The target is a bacterial plasmid stabilization system protein: MITVIFHPWAEQELTDAINYYEQQKTGLGLEYLEAVEQVVNCLMYYPEIGAKVRGSIRRLVIPKFPYSLLYRVLEEEIRILAVAHHKRKPFYWSKRK

The starting binder is a 119-residue nanobody: QVKLEESGGGLVQAGRSLRLSCAASEHFLNLFSLGWFRQAPGKERESVAVIYGATGYTSYADSVKGRFTISRDNAKKTLYLQMNSLKPEDTAVYYCAARRSSDSPYGSWGQGTQVTVSS

Predicted complex (target, then binder):
């Protein structure tokens, strides 16, 4: 089982999205978080499931929500670079490490 | 069932700090979420703080935000609750609990550790 680490700006994006959905409807932020949790757990077992979209960076869509995880697979870890809304500027996360 | 064992409780003066520990029998990444709960005499058990297994996201009850911090050490299979600026109303038995999947309730519980905050 591989370790998952969030880039600080990805952590902030996750938090912002949870807060946004909770403001739209009580409990929706929790539904969003649990969807993200399931996707990240899937990555621990299947790190290469997302398609490469730029260099070594891979993308995996979060079901039912217009967000994707952008991540890199390293030897002993998966690094989540962004929790990206699909309408954000393409590749805005591309220089994150 | 994951086995959980709390420690670190005790008697402490208001305004002081205490750190609780919870040793687990499984790696935390195998669990959906872990949390600290508490029950004061004559009251229902309430959620205090939760950490999610894969994302590491944390959430807190409003009554403890800014004072309590949940954290974990995955290598030691240990969950922590740092309790700062303690108040008499924090007096309770504190429980560590684990939830194995998003479709299940918290089903694994420790035996509890008493925290008593004196004025």
């Amino acid at each position: 089982m591989i370790t998952v680490i969030f880039h600080p700006w990805a952590e902030q994006e996750l938090t912002d999205a949870i807060n946004y959905y909770e403001q739209q409807k009580t409990g929706l932020g929790l539904e969003y978080l649990e969807a993200v949790e399931q996707v990240v757990n899937c990555l621990m077992y299947y790190p290469e499931i997302g398609a490469k979209v730029r260099g070594s960076i891979r993308r995996l869509v979060i079901p039912k929500f217009p967000y994707s995880l952008l991540y890199r697979v390293l030897e002993e870890e998966i690094r989540i670079l962004a929790v990206a809304h699909h309408k954000r500027k393409p590749f805005y996360w591309s220089k994150r490490k | 069932q994951v086995k959980l064992e709390e420690s670190g409780g005790g008697l402490v003066q208001a305004g002081r700090s205490l750190r609780l520990s919870c040793a687990a029998s499984e790696h935390f990444l195998n669990l959906f979420s872990l949390g600290w709960f508490r029950q004061a005499p004559g009251k229902e058990r309430e959620s205090v703080a939760v950490i999610y297994g894969a994302t590491g996201y944390t959430s807190y009850a409003d009554s403890v935000k800014g004072r309590f911090t949940i954290s974990r050490d995955n290598a030691k299979k240990t969950l922590y609750l740092q309790m700062n600026s303690l108040k008499p109303e924090d007096t309770a038995v504190y429980y560590c609990a684990a939830r194995r999947s998003s479709d299940s309730p918290y089903g694994s519980w420790g035996q509890g550790t008493q925290v008593t905050v004196s004025s």

The site is mostly helical. Target residues Glu34, Glu37, Gln38 and Asn41 form a polar stretch, bordered by hydrophobic side chains including Phe6, Leu14, Ile18, Leu33 and Val40. All three of the nanobody's binding loops, CDR1, CDR2 and CDR3, reach this surface. Residues are numbered sequentially along each chain, not by an antibody scheme. Every structure and binding outcome here is a computational estimate, and none has been measured.

## Mutant 1: CDR2 position 52

With p.Tyr52His, predicted affinity is lower than for the starting design. The binder's Tyr52 rests against target Leu33 and Glu37, whereas the histidine version cannot be placed reliably on the target. The smaller, more polar ring may cover that surface less well.

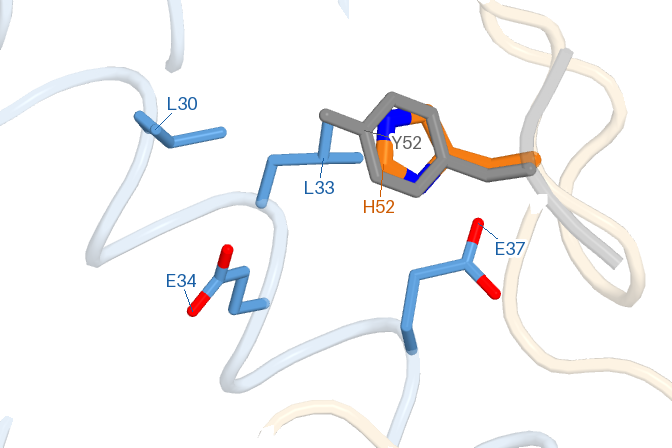
Close-up of p.Tyr52His near target Leu33, Glu34 and Glu37, with the old side chain gray, the new one orange and target residues blue. The close-ups each come from a single predicted structure, whose polar contacts are dashed; the discussion ignores those that don't recur across predictions.

## Mutant 2: CDR2 position 55

The mutation p.Thr55Trp is expected to reduce affinity sharply. Thr55 touches target Phe6, Leu14 and Glu37, and hydrogen bonds to Glu37 through both backbone and side chain. Tryptophan gives no dependable model of the complex, plausibly because it lacks the hydroxyl and needs much more room.

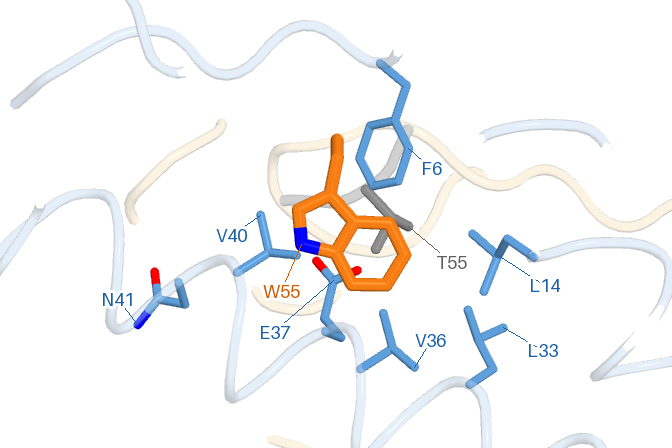
The p.Thr55Trp variant laid onto the earlier pose, among target Phe6, Leu14, Glu37 and Val40.

## Mutant 3: CDR3 position 99

Next, p.Arg99Tyr comes out behind in the prediction. Arg99 forms a salt bridge with target Glu34, which neutral tyrosine cannot reproduce. The mutant's binding position is uncertain, and losing the charge pair is a likely cause.

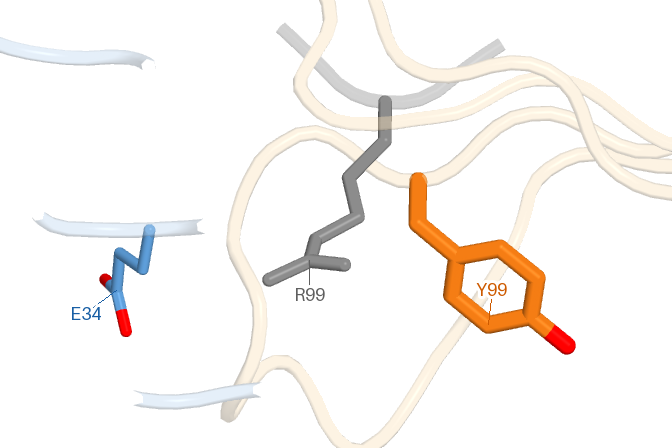
Close-up of p.Arg99Tyr with target Glu34.

## Mutant 4: positions 30 and 57

The pair p.Asn30Leu/p.Tyr57Phe brings a large predicted loss. Asn30 in CDR1 only grazes target Met1 and Tyr45, while Tyr57 in CDR2 lies against Thr15, Ile18 and Leu33. Both mutations remove polar groups, but with no trustworthy model of the complex, the blame cannot be divided.

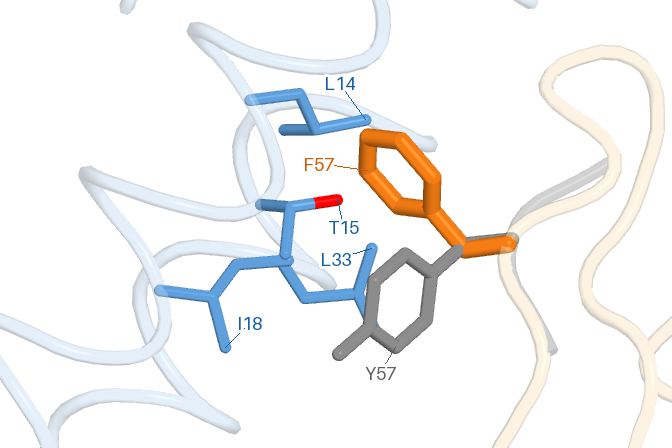
The p.Tyr57Phe mutation laid onto the earlier pose, near target Thr15, Ile18 and Leu33.

## Mutant 5: CDR2 position 54

The predicted effect of p.Ala54Ile is negative. Ala54 sits against target Glu37 and Val40, with its backbone hydrogen bonded to Glu37. Isoleucine leaves the binding arrangement unresolved, perhaps because a branched side chain crowds a loop that approaches the helix so closely.

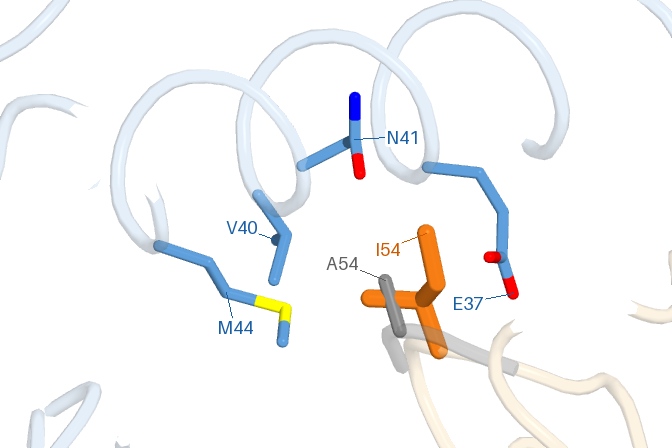
Close-up of p.Ala54Ile beside target Glu37, Val40, Asn41 and Met44.

## Mutant 6: CDR2 position 52

For p.Tyr52Gln, predicted affinity is much lower. Flexible glutamine replaces the ring that lies on target Leu33 and Glu37, and no convincing complex emerges. Together with the histidine result, this suggests that the position needs tyrosine's broad face, its reach, or both.

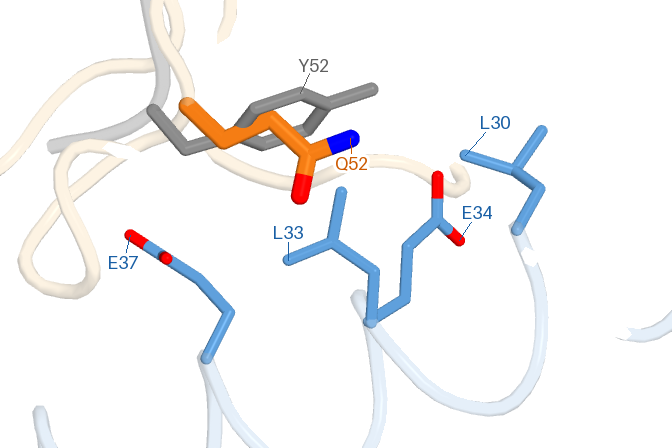
The p.Tyr52Gln variant laid onto the earlier pose, near target Leu33, Glu34 and Glu37.

## Mutant 7: CDR2 position 57

The mutant p.Tyr57Lys falls far behind in the prediction, with no reliable placement on the target. Tyr57 covers a largely hydrophobic patch at target Thr15, Ile18 and Leu33. A slender, charged lysine is probably a poor cover for it.

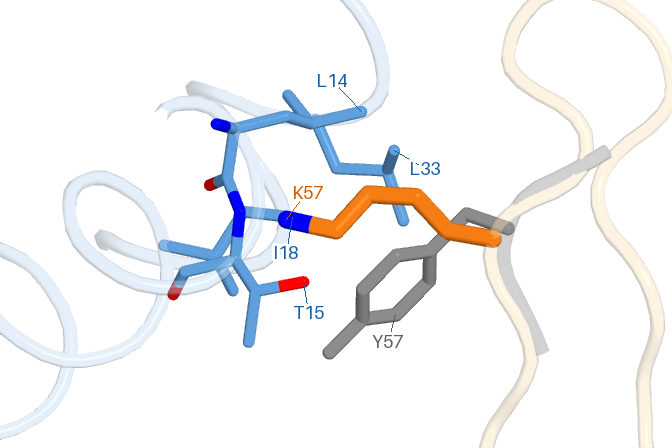
The p.Tyr57Lys variant laid onto the earlier pose, facing target Thr15, Ile18 and Leu33.

## Mutant 8: CDR1 position 30

Introducing p.Asn30Phe is expected to reduce affinity greatly. Asn30 merely brushes target Met1 and Tyr45, yet phenylalanine leaves the whole complex in doubt. Such light contacts do not explain the result, though a hydrophobic side chain may suit this part of the loop poorly.

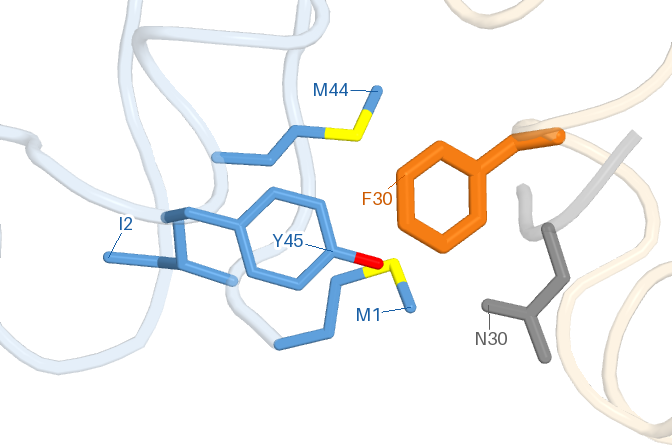
The p.Asn30Phe variant laid onto the earlier pose, near target Met1 and Tyr45.

## Mutant 9: positions 29 and 57

Combining p.Leu29Gln/p.Tyr57Asn gives a predicted loss. Leu29 in CDR1 lightly touches target Met1, Asn41 and Met44, and Tyr57 covers the Ile18 patch. The new contacts cannot be modelled with confidence. Both mutations put polar amides by hydrophobic surface, so either could be responsible.

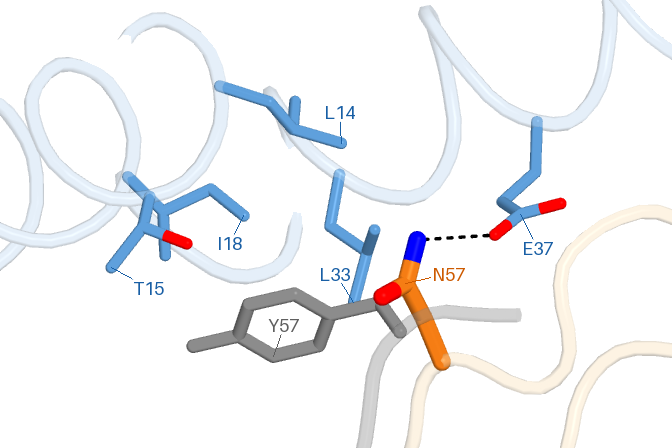
Close-up of p.Tyr57Asn near target Thr15, Ile18 and Leu33.

## Mutant 10: positions 29 and 55

With p.Leu29Ile/p.Thr55Met, predicted affinity is far lower, and the binder finds no well-defined position. Isoleucine reshapes a residue at the rim, while methionine removes the hydroxyl that bonds to target Glu37. The latter looks more disruptive, but the pair does not isolate it.

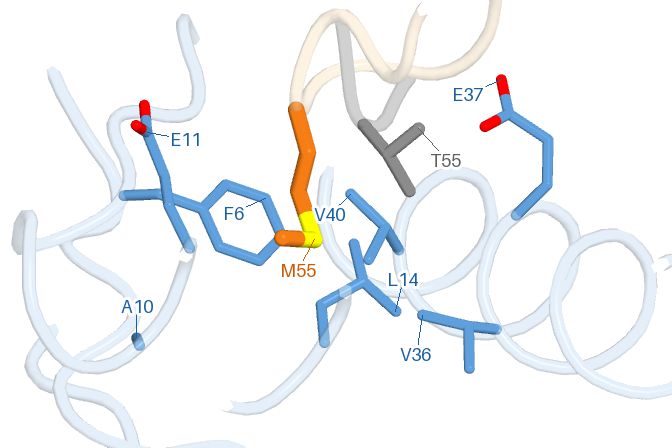
The p.Thr55Met mutation laid onto the earlier pose, near target Phe6, Leu14, Glu37 and Val40.

## Mutant 11: CDR3 position 100

The charge reversal p.Arg100Glu is expected to enhance affinity, and it becomes the best design so far. Neither side chain holds a lasting contact with the target. Elsewhere, binder Tyr52 gains packing and a hydrogen bond with target Glu34, and Thr55 trades contact with Leu14 for Val40. The effect therefore seems indirect, perhaps through a shift in how the loops sit.

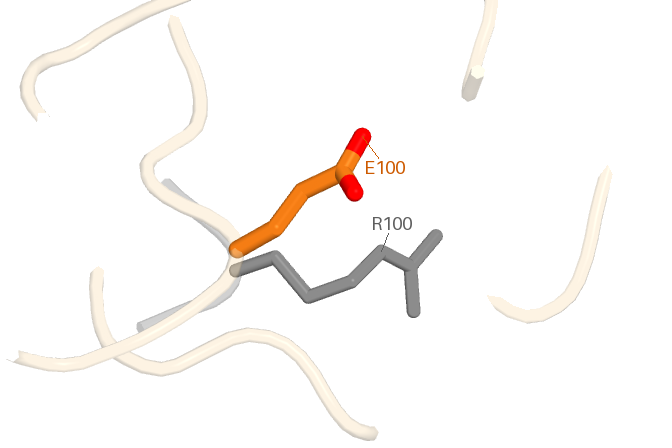
Close-up of p.Arg100Glu, with no target residue near enough to be drawn.

## Mutant 12: positions 32 and 55

Added to the Glu100 design, p.Phe32Asn/p.Thr55Lys has a strongly negative predicted effect and yields no credible complex. Phe32 in CDR1 had leaned on target Glu34 and Glu37, while Thr55 had bonded to Glu37 and nestled against Phe6, Val36 and Val40. Losing the ring could hurt, as could forcing a long, charged chain among hydrophobic residues.

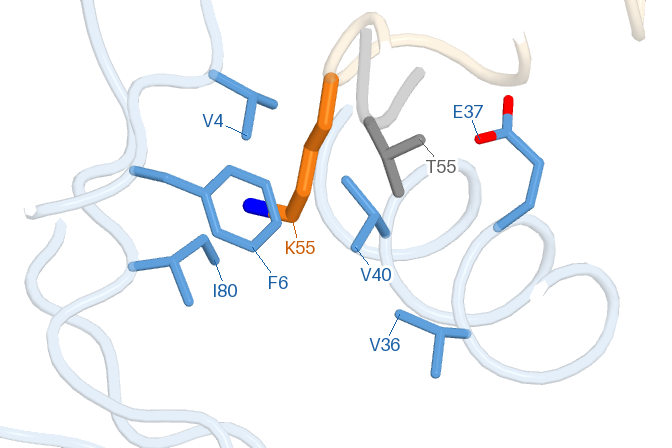
The p.Thr55Lys mutation laid onto the earlier pose, among target Phe6, Val36, Glu37 and Val40.

## Mutant 13: CDR2 position 53

The mutation p.Gly53Ser comes out ahead in the prediction and is carried forward alongside Glu100. Glycine and serine make the same backbone hydrogen bond to target Glu37, so no new contact accounts for the gain. Serine is less flexible and may help hold the loop in shape.

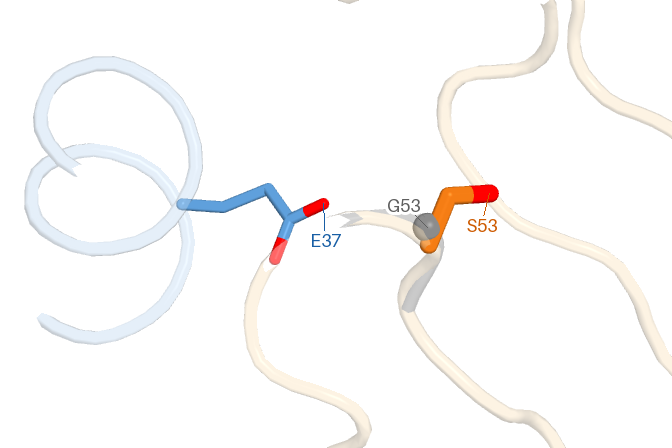
Close-up of p.Gly53Ser with target Glu37.

## Mutant 14: CDR3 position 99

Against the best design so far, p.Arg99His is a large predicted loss. The salt bridge to target Glu34 disappears, and the shorter, mostly neutral histidine finds no steady partner. Binder Tyr52 also loses hold of Glu34, and Ser53 loses its backbone bond to Glu37. New packing by Tyr52 on Leu30, Ala54 on Glu37 and Thr55 on Leu14 apparently cannot compensate. As with tyrosine here, the missing charge pair is the likely problem.

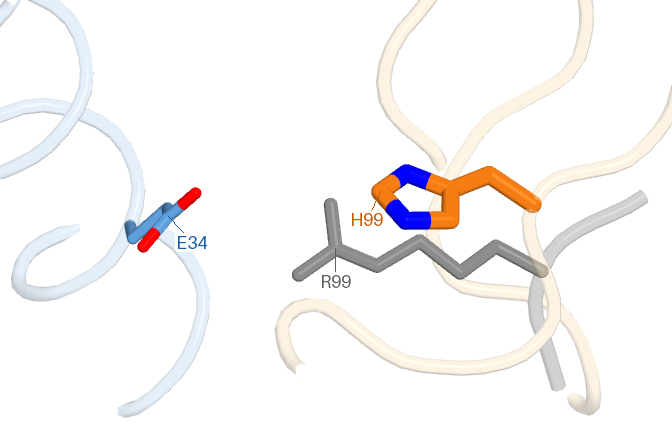
Close-up of p.Arg99His with target Glu34.

## Mutant 15: CDR1 position 28

Predicted affinity is higher with p.Phe28Leu, which joins Ser53 and Glu100 in the best design so far. Neither phenylalanine nor leucine consistently touches the target, so the contacts leave this gain unexplained.

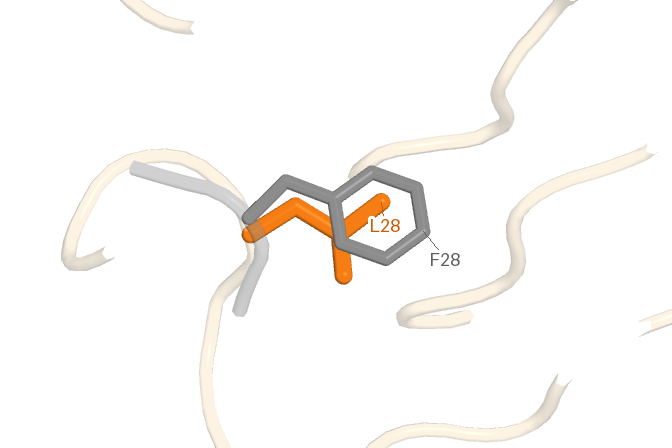
Close-up of p.Phe28Leu, with no target residue within drawing range.

## Mutant 16: positions 30 and 102

The pair p.Asn30Arg/p.Ser102Pro gives a predicted gain, and both mutations are kept. Arg30 skims target Met1 and Tyr45, as asparagine did. In CDR3, Ser102 hydrogen bonded to target Gln38 in the starting design but by now only rests against it, and proline preserves that contact. Proline may stiffen the loop, and arginine keeps position 30 polar, but neither can be credited alone.

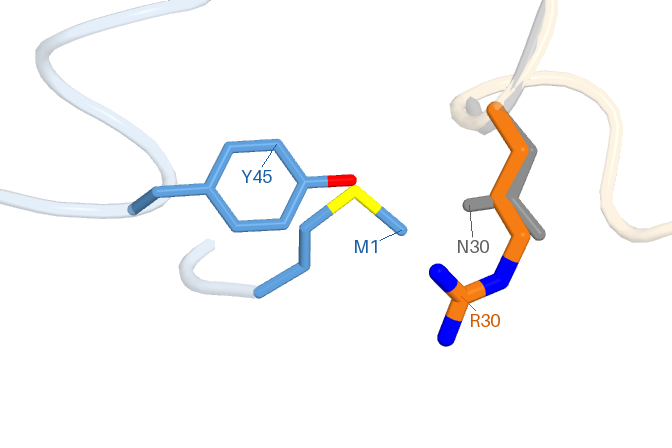
Close-up of p.Asn30Arg near target Met1 and Tyr45.

## Mutant 17: positions 55 and 57

The combination p.Thr55Ala/p.Tyr57Arg is expected to reduce affinity substantially. Ala55 retains only the contact with target Phe6, giving up Val36, Val40 and the hydrogen bonds to Glu37. Arg57 leaves Ile18, forms salt bridges with Glu11 and Glu37, and lies against Leu14, Leu33 and Glu37. Meanwhile, binder Leu29 loses Met44, Phe32 loses Glu34, and Ser53 loses its backbone bond to Glu37. The new salt bridges seem not to repay this wider disruption, whichever mutation causes it.

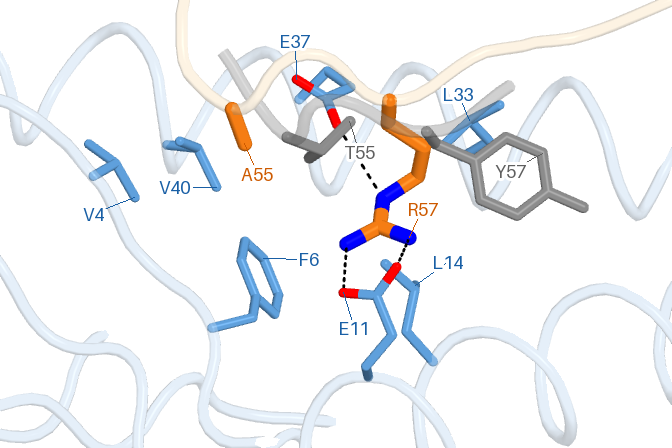
Close-up of p.Thr55Ala/p.Tyr57Arg among target Phe6, Glu11, Leu14, Leu33, Glu37 and Val40.

## What this target wants

The best design overall is mutant 16, carrying p.Phe28Leu/p.Asn30Arg/p.Gly53Ser/p.Arg100Glu/p.Ser102Pro. Its interface is confidently modelled, and its predicted affinity is far higher than at the start.

Its sequence is: QVKLEESGGGLVQAGRSLRLSCAASEHLLRLFSLGWFRQAPGKERESVAVIYSATGYTSYADSVKGRFTISRDNAKKTLYLQMNSLKPEDTAVYYCAARESPDSPYGSWGQGTQVTVSS

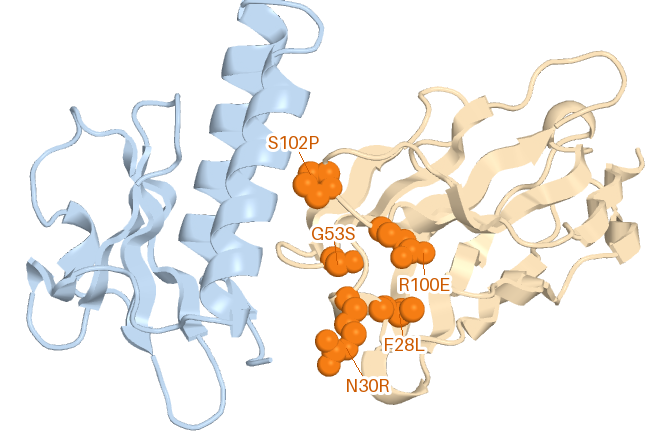
The final complex, with the target pale blue, the binder pale orange and side chains that differ from the start as orange spheres.

The predictions favor a binder built around target Glu37 and Glu34. Glu37 takes backbone hydrogen bonds from binder positions 53 to 55, which do best as the compact Ser53, Ala54 and Thr55. Threonine adds a hydroxyl for Glu37 while fitting against Phe6, Val36 and Val40. Glu34 pairs with the positive charge of Arg99 and hydrogen bonds to Tyr52.

Around that center, the predictions favor aromatic cover: Tyr52 on target Leu33 and both glutamates, and Tyr57 on Ile18 and Leu33. Phe32 against the glutamates, Leu29 on Met1 and Met44, and Pro102 on Gln38 complete the interface, though none was changed on its own.

The changes to avoid, by these predictions, are bulk at binder positions 54 and 55, replacing either tyrosine, removing the charge at 99, and probably hydrophobic residues at 30. The predicted gains come from mutations that keep the central contacts and adjust the loops around them, even at positions with no steady contact of their own.